Client: Which surface does this minibinder cover on its target, the YokE-like PH domain-containing protein from Bacillus?

The target sequence is: MIKQDLLYENELVKNYIQAYYKNQSGLSILAGNVFNSPNIPGTLVATNMRMFFYTEVMKVNKVLIEIDYKEIMKINEKKQSIGMLKTIPSIVVHHKEEEIFSTMGDLEAFSKLKSFFSVIPVNK

The 63-residue starting binder is: SSEEEIKEYWRQQSLQLARNILSVIKKLGGKKEYVEDAIDFMREFMPNKEDLEEFIRKARALL

The two are predicted to dock like this:
Amino acid sequence: MIKQDLLYENELVKNYIQAYYKNQSGLSILAGNVFNSPNIPGTLVATNMRMFFYTEVMKVNKVLIEIDYKEIMKINEKKQSIGMLKTIPSIVVHHKEEEIFSTMGDLEAFSKLKSFFSVIPVNK
Amino acid sequence: SSEEEIKEYWRQQSLQLARNILSVIKKLGGKKEYVEDAIDFMREFMPNKEDLEEFIRKARALL
């Protein structure tokens, strides 16, 4: 369930999917924090205004990544290294920064993630 | 990477997440609302059914 307080006035949810967000900055996570890991689980949400990634567990671990559609320059697939010449598929959203998303499970799950992104507007 | 390698990578990620959550529950004092919230969360992010049932058992043992 998408919390209503995350939405702006007149914002409508169009789609959502469970995903992992790559922890690129070593987001400042206190010792013993749930998200002290390379990948942060959460929900990707597409609305009539923007997309965002949100996760919260036990009220102590909150992450929100907001991506305004007007700022998206490119969305592409990329193989993400997981060590020892092994990779997993991912989607990179290019706006002010690169945001990297993947999905748990198999290649069918990744196909669903691709479908989620296929309708996201990209600025020229 | 093969489909099996990708599945195993994400399974191991979910196991580490589960360990982190149990550690935080212990630090917060094992309150019912935290345990139940963590279980609801892990139902969405722990794909292996046996792993999920073990997590639920361990989390409820902290009450």

Consultant: It covers a patch of strands and adjoining loops. The binder's first helix runs from the target's Ile82 and Ile88, past Tyr20, Asn39 and Pro41, to the loop residues Val34 and Met58. Its second helix lies against the target's Pro41, Val57, Met58 and Met104. Every structure and every verdict on binding here comes from prediction, not measurement.

Client: What happens with I6S and D37V?

Consultant: The modelled interface deteriorates sharply, and no reliable pose emerges. In the starting binder, Ile6 rests on the target's Ile88, and Asp37 hydrogen-bonds to the backbone of the target's Met58. Serine offers less hydrophobic surface and valine's side chain cannot hydrogen-bond, so either replacement could be responsible. The start remains the working design.

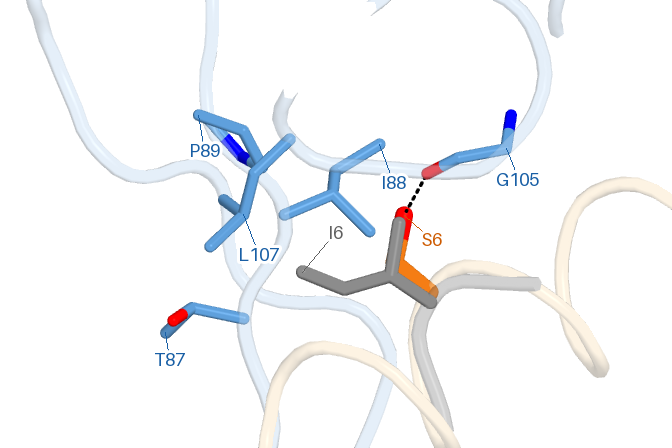
I6S is shown near the target's Thr87, Ile88 and Pro89, with the old side chain gray, the new one orange and target residues blue. Here and below, any dashes link polar atoms that lie close in one sampled model; the discussion ignores those that don't recur across predictions.

Client: How about V24I, in the first helix?

Consultant: The modelled interface is essentially unchanged. Isoleucine touches the target's Asn33, Val34 and Met58 just as valine does, so the extra carbon seems to fit without adding anything. The working design keeps Val24.

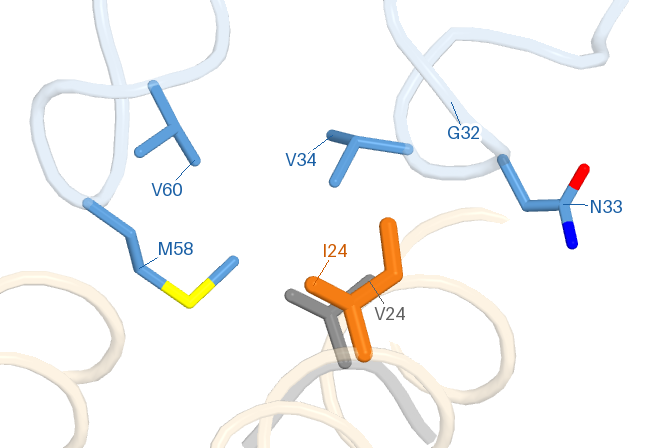
V24I is shown beside the target's Asn33, Val34 and Met58.

Client: And E5R together with F41L?

Consultant: This mutant's modelled interface deteriorates badly, leaving its placement uncertain. The binder's Glu5 only grazes the target's Lys86, whereas its Phe41 sits against the target's Phe35, Pro41 and Val57. Leucine may fill that hydrophobic patch less well, and arginine may repel the lysine, but the effects cannot be separated.

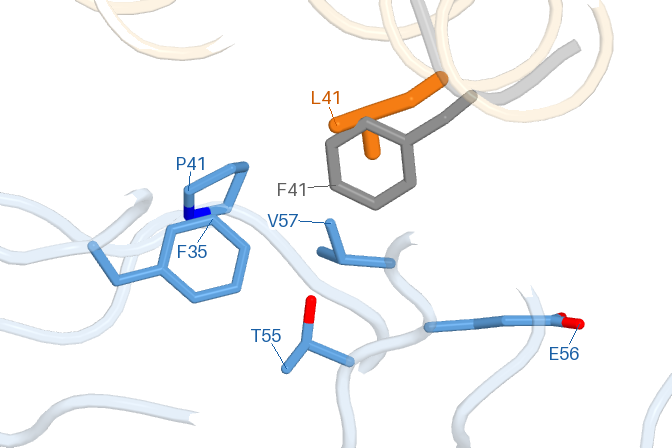
F41L is shown with the target's Phe35, Pro41 and Val57.

Client: What do Q13N, V24E and F55M do?

Consultant: They improve the modelled interface, and all three enter the working design. The binder's Gln13 already hydrogen-bonds to the target's Asn39. The shorter Asn13 keeps that bond, adds one to the same residue's backbone, and nestles against it and Pro38. The binder's Glu24 touches the target's Ile29 and Met58, giving up Asn33 and Val34, while position 55, in the third helix, has no lasting contact before or after.

Elsewhere, the binder's Glu3 no longer sits by the like-charged target Asp106, and its Trp10 loses the target's Ser102. The closer polar fit of Asn13 is a plausible cause, though no mutant isolates it.

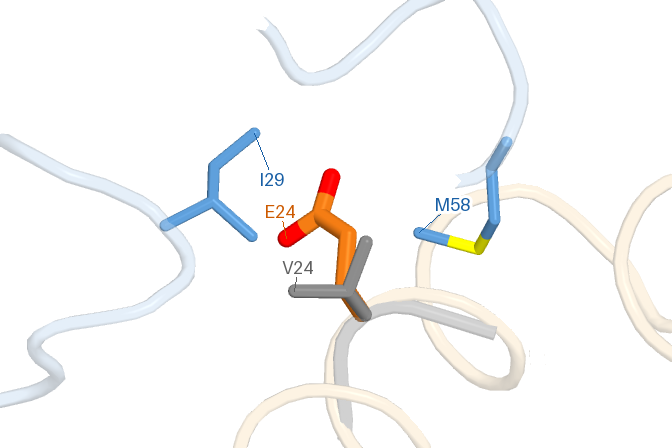
V24E is shown near the target's Ile29 and Met58, with the old binder laid onto the new pose.

Client: What about W10F alone?

Consultant: The modelled interface deteriorates severely, with no dependable pose. From the first helix, the binder's Trp10 spans the target's Tyr20, Asn39, Ile88, Thr103 and Met104. Phenylalanine is still aromatic, but its smaller ring probably cannot bridge these separate stretches of chain. Trp10 stays.

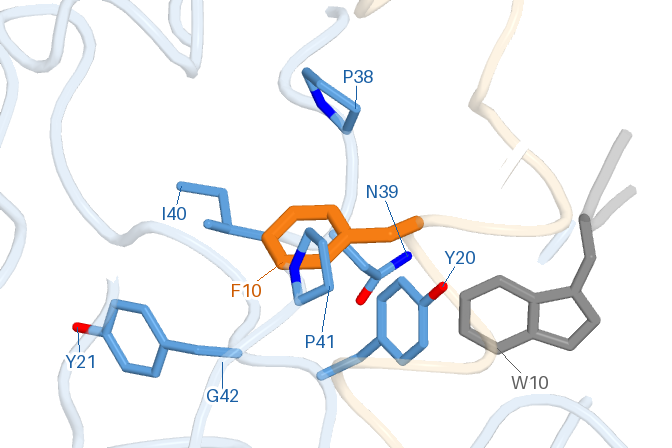
W10F is laid onto the earlier design's pose, near the target's Tyr20, Asn39 and Pro41.

Client: Suppose N13W, E24Y and A38V are combined.

Consultant: A large deterioration of the modelled interface follows. Trp13 lies against the target's Tyr20, Asn39 and Pro41 but lacks asparagine's hydrogen bonds. Tyr24 trades the target's Ile29 for Asn33 and Val34, and Val38 presses on the target's Met58, which alanine only brushes. The added packing may not repay the lost bonds, although any of these larger side chains could contribute.

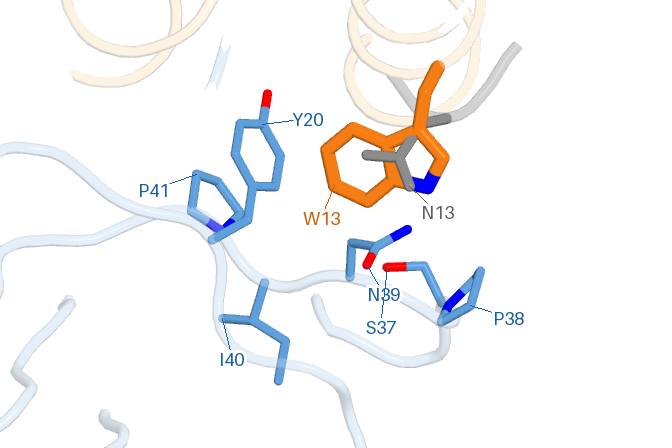
N13W is shown among the target's Tyr20, Pro38, Asn39 and Pro41.

Client: How does S1N with E24F fare?

Consultant: The modelled interface deteriorates greatly, and the binder cannot be placed with confidence. In the working design, Ser1 hydrogen-bonds to the backbone of the target's Thr87, and Glu24 meets the target's Ile29 and Met58. Phenylalanine might seem suited to those hydrophobic neighbours, so the old contacts offer no clear explanation.

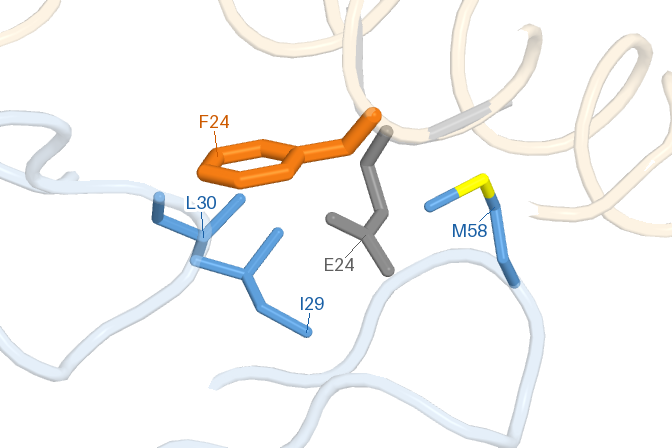
E24F is laid onto the earlier design's pose, beside the target's Ile29, Leu30 and Met58.

Client: What comes of I6F, W10H and N20F, all in the first helix?

Consultant: Together they make the modelled interface deteriorate steeply, and no trustworthy pose remains. They replace Ile6, which rests on the target's Ile88, the broad ring of Trp10, and Asn20, which here bonds to the backbone of the target's Leu30. Given W10F, losing tryptophan may be enough, but this mutant cannot establish that.

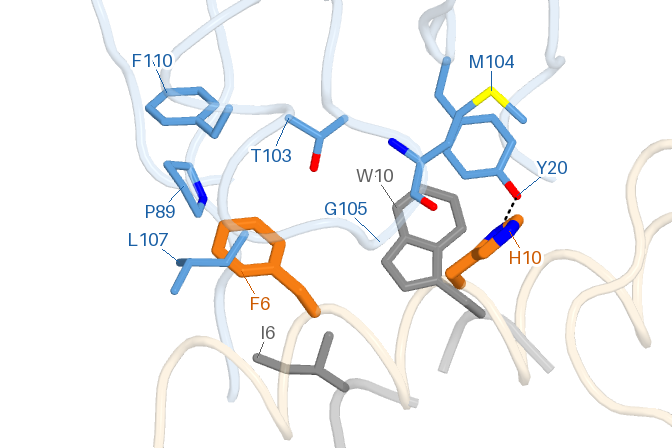
W10H and I6F are shown with the target's Tyr20, Pro89, Thr103 and Met104.

Client: Does P47K make a difference?

Consultant: The modelled interface holds about level. In this binder loop, both proline and lysine lean on the target's Met104, so lysine's aliphatic stem can probably stand in for the ring. The working design retains Pro47.

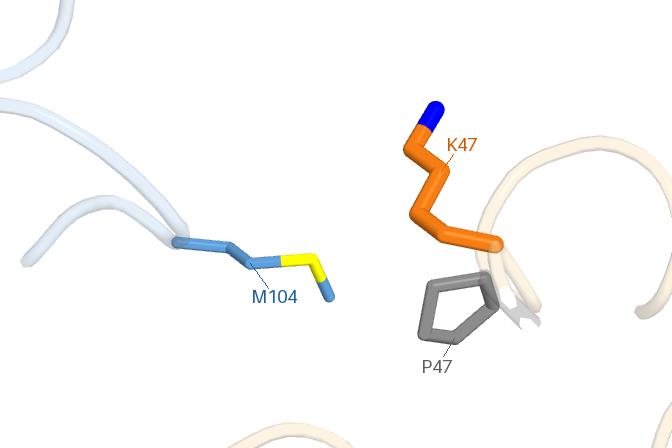
P47K is shown next to the target's Met104.

Client: And the mutant with S1L, N20V and F41S?

Consultant: The modelled interface deteriorates, and the binder shifts position. Leu1 swaps the bond to the target's Thr87 for contact with Ile82 and Lys86. Val20 touches the target's Leu30 and Pro38 without asparagine's backbone bond. Ser41 bonds to the backbone of the target's Val57 but leaves Pro41. The binder's Trp10 also loses the target's Asn39, Ile88 and Thr103, so the new contacts may come at the cost of unseating it.

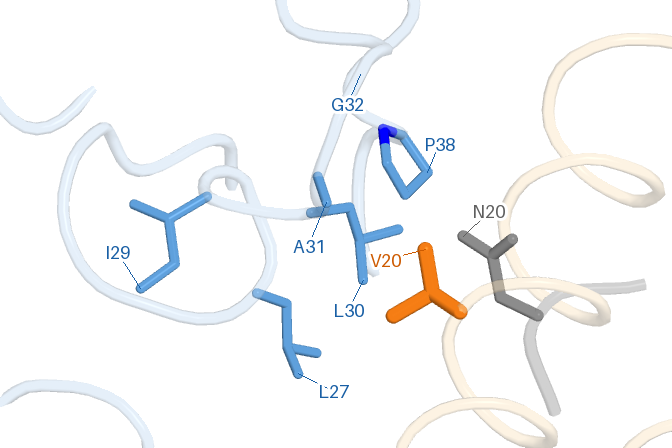
N20V is shown near the target's Ile29, Leu30 and Pro38.

Client: What does I25L do?

Consultant: The modelled interface improves, and Leu25 joins the working design. Both isomers touch the target's Met58 from the first helix, but the binder's Tyr34 now also reaches the target's Lys59. Leucine generally suits helices better, and its different branching may let neighbouring side chains settle around this target loop.

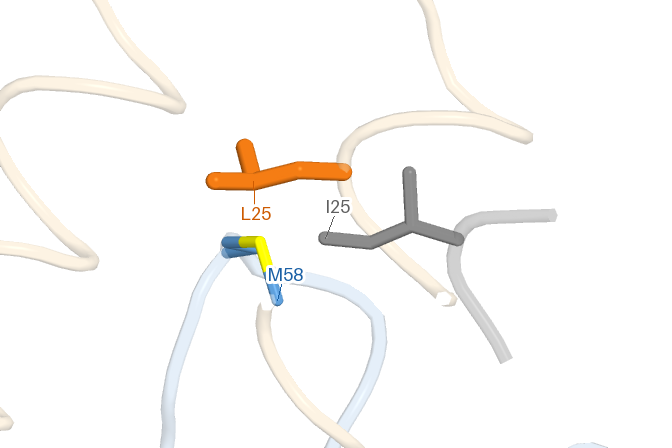
I25L is shown against the target's Met58.

Client: What if E5R is paired with E33V?

Consultant: Then the modelled interface deteriorates heavily, with no credible pose. The working design's Glu5 lies against the target's Lys86, and its Glu33 forms a salt bridge with the target's Lys59. Reversing one charge and removing the other probably spoils the match to these lysines, though neither replacement appears alone.

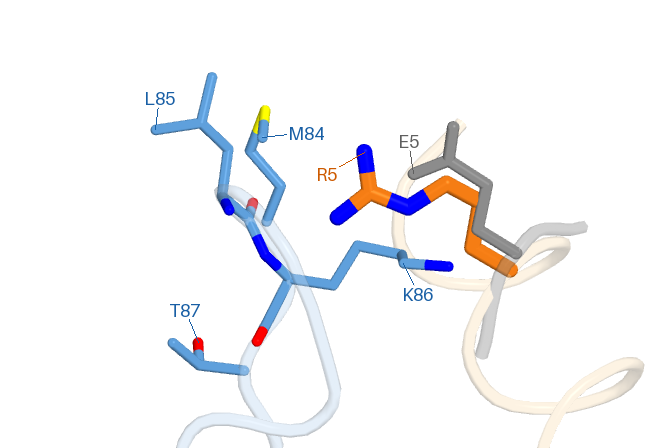
E5R is laid onto the earlier design's pose, near the target's Leu85, Lys86 and Thr87.

Client: How do N13Y, D37E and A38H turn out?

Consultant: The modelled interface deteriorates by a wide margin, despite several new contacts. Tyr13 keeps a bond to the backbone of the target's Asn39, adds one to Ser37, and reaches Tyr20 and Met104. Glu37 exchanges the bond to the target's Met58 backbone for a salt bridge with Lys59. However, His38 loses alanine's contact with that methionine, and the binder's Gln16 and Leu17 lose their hold on the target's Asn36, Ser37 and Val34. The extra bulk may disturb the fit along both loops.

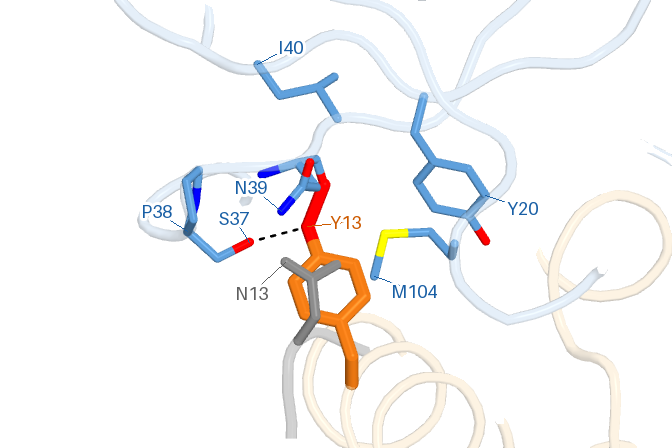
N13Y is shown with the target's Tyr20, Ser37, Asn39 and Met104.

Client: What about N20H plus D37I?

Consultant: That pair makes the modelled interface deteriorate drastically, and the pose is unresolved. In the working design, Asn20 now bonds to the backbone of the target's Val34, and Asp37 to that of the target's Met58. Isoleucine's side chain cannot make such a bond, and histidine may lack the geometry for it.

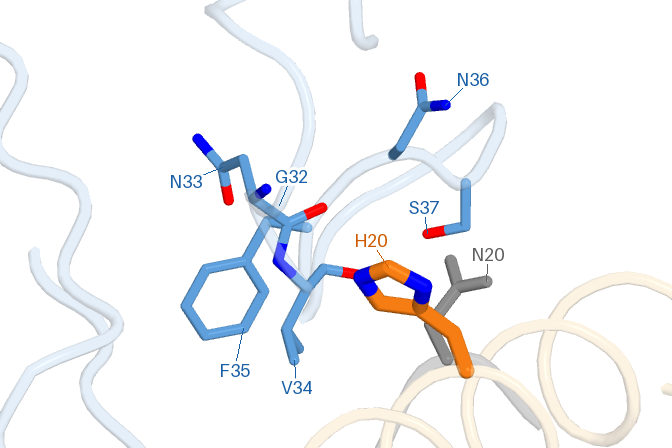
N20H is laid onto the earlier design's pose, beside the target's Val34, Phe35 and Asn36.

Client: And Y9W, in the first helix?

Consultant: Here the modelled interface deteriorates. The binder's Tyr9 hydrogen-bonds to the target's Asn39 and touches Ile82. Tryptophan instead bonds to the backbone of the target's Ile82 and covers both it and Ile88. Meanwhile, the binder's Trp10 loses the target's Asn39, and its Gln16 loses the target's Asn36 and Ser37. Tyrosine's polar link seems worth more than the extra surface, and Tyr9 stays.

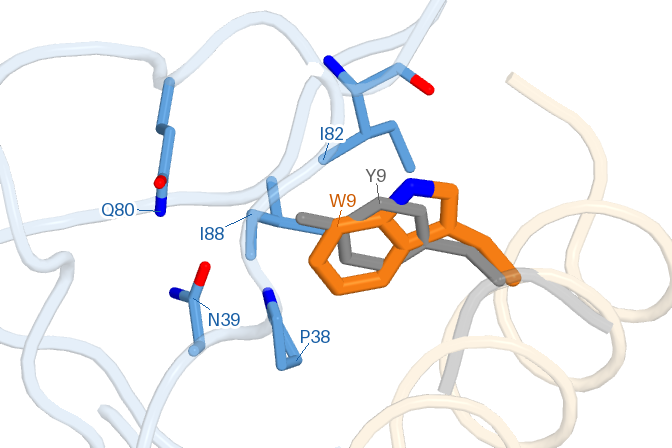
Y9W is shown among the target's Asn39, Ile82 and Ile88.

Client: What is the result of K7E with F41Y?

Consultant: The modelled interface improves, so the working design takes both replacements. Tyr41 keeps the ring against the target's Pro41 and Val57, though no longer Phe35, and gains hydrogen bonds to Thr55 and the Pro41 backbone. Binder position 7 makes no persistent contact either way. The new hydroxyl is the likelier cause, but the charge reversal could contribute.

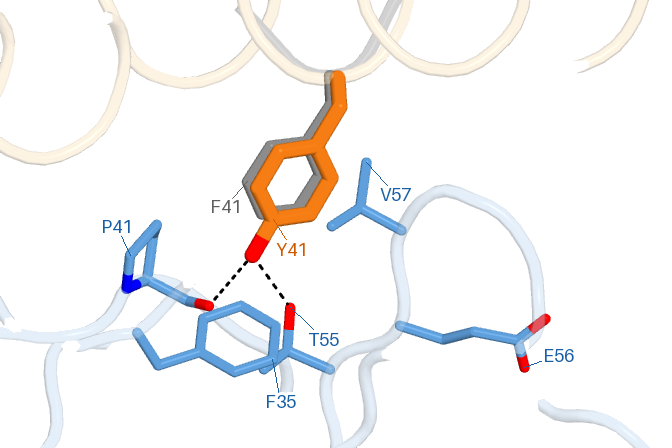
F41Y is shown with the target's Phe35, Pro41, Thr55 and Val57.

Client: How does F45L, in the second helix, compare?

Consultant: Its modelled interface deteriorates sharply. Leucine still touches the target's Pro41, so the local contact does not explain so large a change. Farther away, the binder's Gln16 moves from the target's Asn36 and Ser37 to Pro38, and its Leu17 loses the target's Val34. The phenyl ring may help set how the whole binder sits.

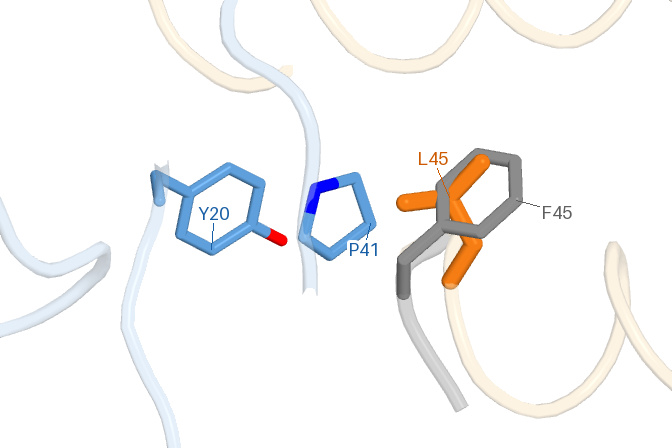
F45L is shown beside the target's Tyr20 and Pro41.

Client: What happens with I6Y, Y9T and F45V?

Consultant: The modelled interface deteriorates greatly, and the pose moves. Ile6 only skims the target's Ile82, Thr87 and Ile88, whereas Tyr6 meets the target's Gly105. Thr9 keeps the target's Ile82 but loses the bond to Asn39, and Val45 still touches the target's Pro41. The binder's Trp10 trades packing against the target's Tyr20 and Asn39 for a hydrogen bond to that tyrosine. This fits the single replacements at positions 9 and 45, without singling out a cause.

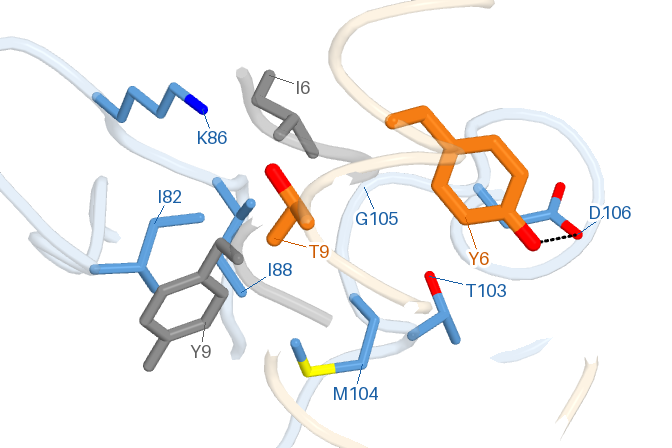
I6Y and Y9T are shown near the target's Ile82, Ile88 and Gly105.

Client: Which design is best overall?

Consultant: It is the working design carrying K7E, Q13N, V24E, I25L, F41Y and F55M. Its modelled interface improves greatly on the start and is predicted with confidence.

Its sequence is: SSEEEIEEYWRQNSLQLARNILSELKKLGGKKEYVEDAIDYMREFMPNKEDLEEMIRKARALL

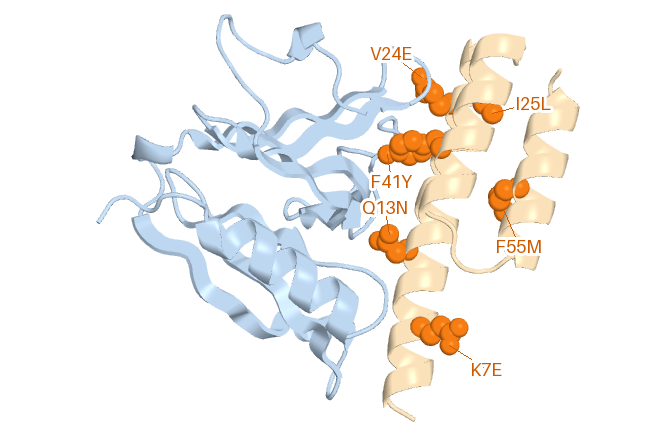
The whole final complex is shown with the target pale blue, the binder pale orange and side chains that differ from the start as orange spheres.

Client: So what does this target want from a binder?

Consultant: The predictions favor particular aromatics on the binder: Trp10 bridging the target's Tyr20, Ile88 and Met104, Tyr9 bonding to the target's Asn39, and Phe45 on the target's Pro41. Each is supported by a single replacement, as is Leu25 beside the target's Met58.

With less certainty, since the evidence comes from combined replacements, they favor a binder Tyr41 that both packs and hydrogen-bonds, and short polar side chains at Asn13, Asn20 and Asp37 to meet the target's backbone. They also favor a small Ala38, and the acidic Glu5 and Glu33 facing the target's Lys86 and Lys59. Binder positions 24 and 47 tolerate some variation.

For predicted binding, avoid shrinking the aromatics, putting bulky rings at position 13, or removing the acids opposite those lysines. Above all, the predictions favor additions that preserve the existing fit, since mutants that gain contacts while losing hydrogen bonds to the target's Asn39 fare worse.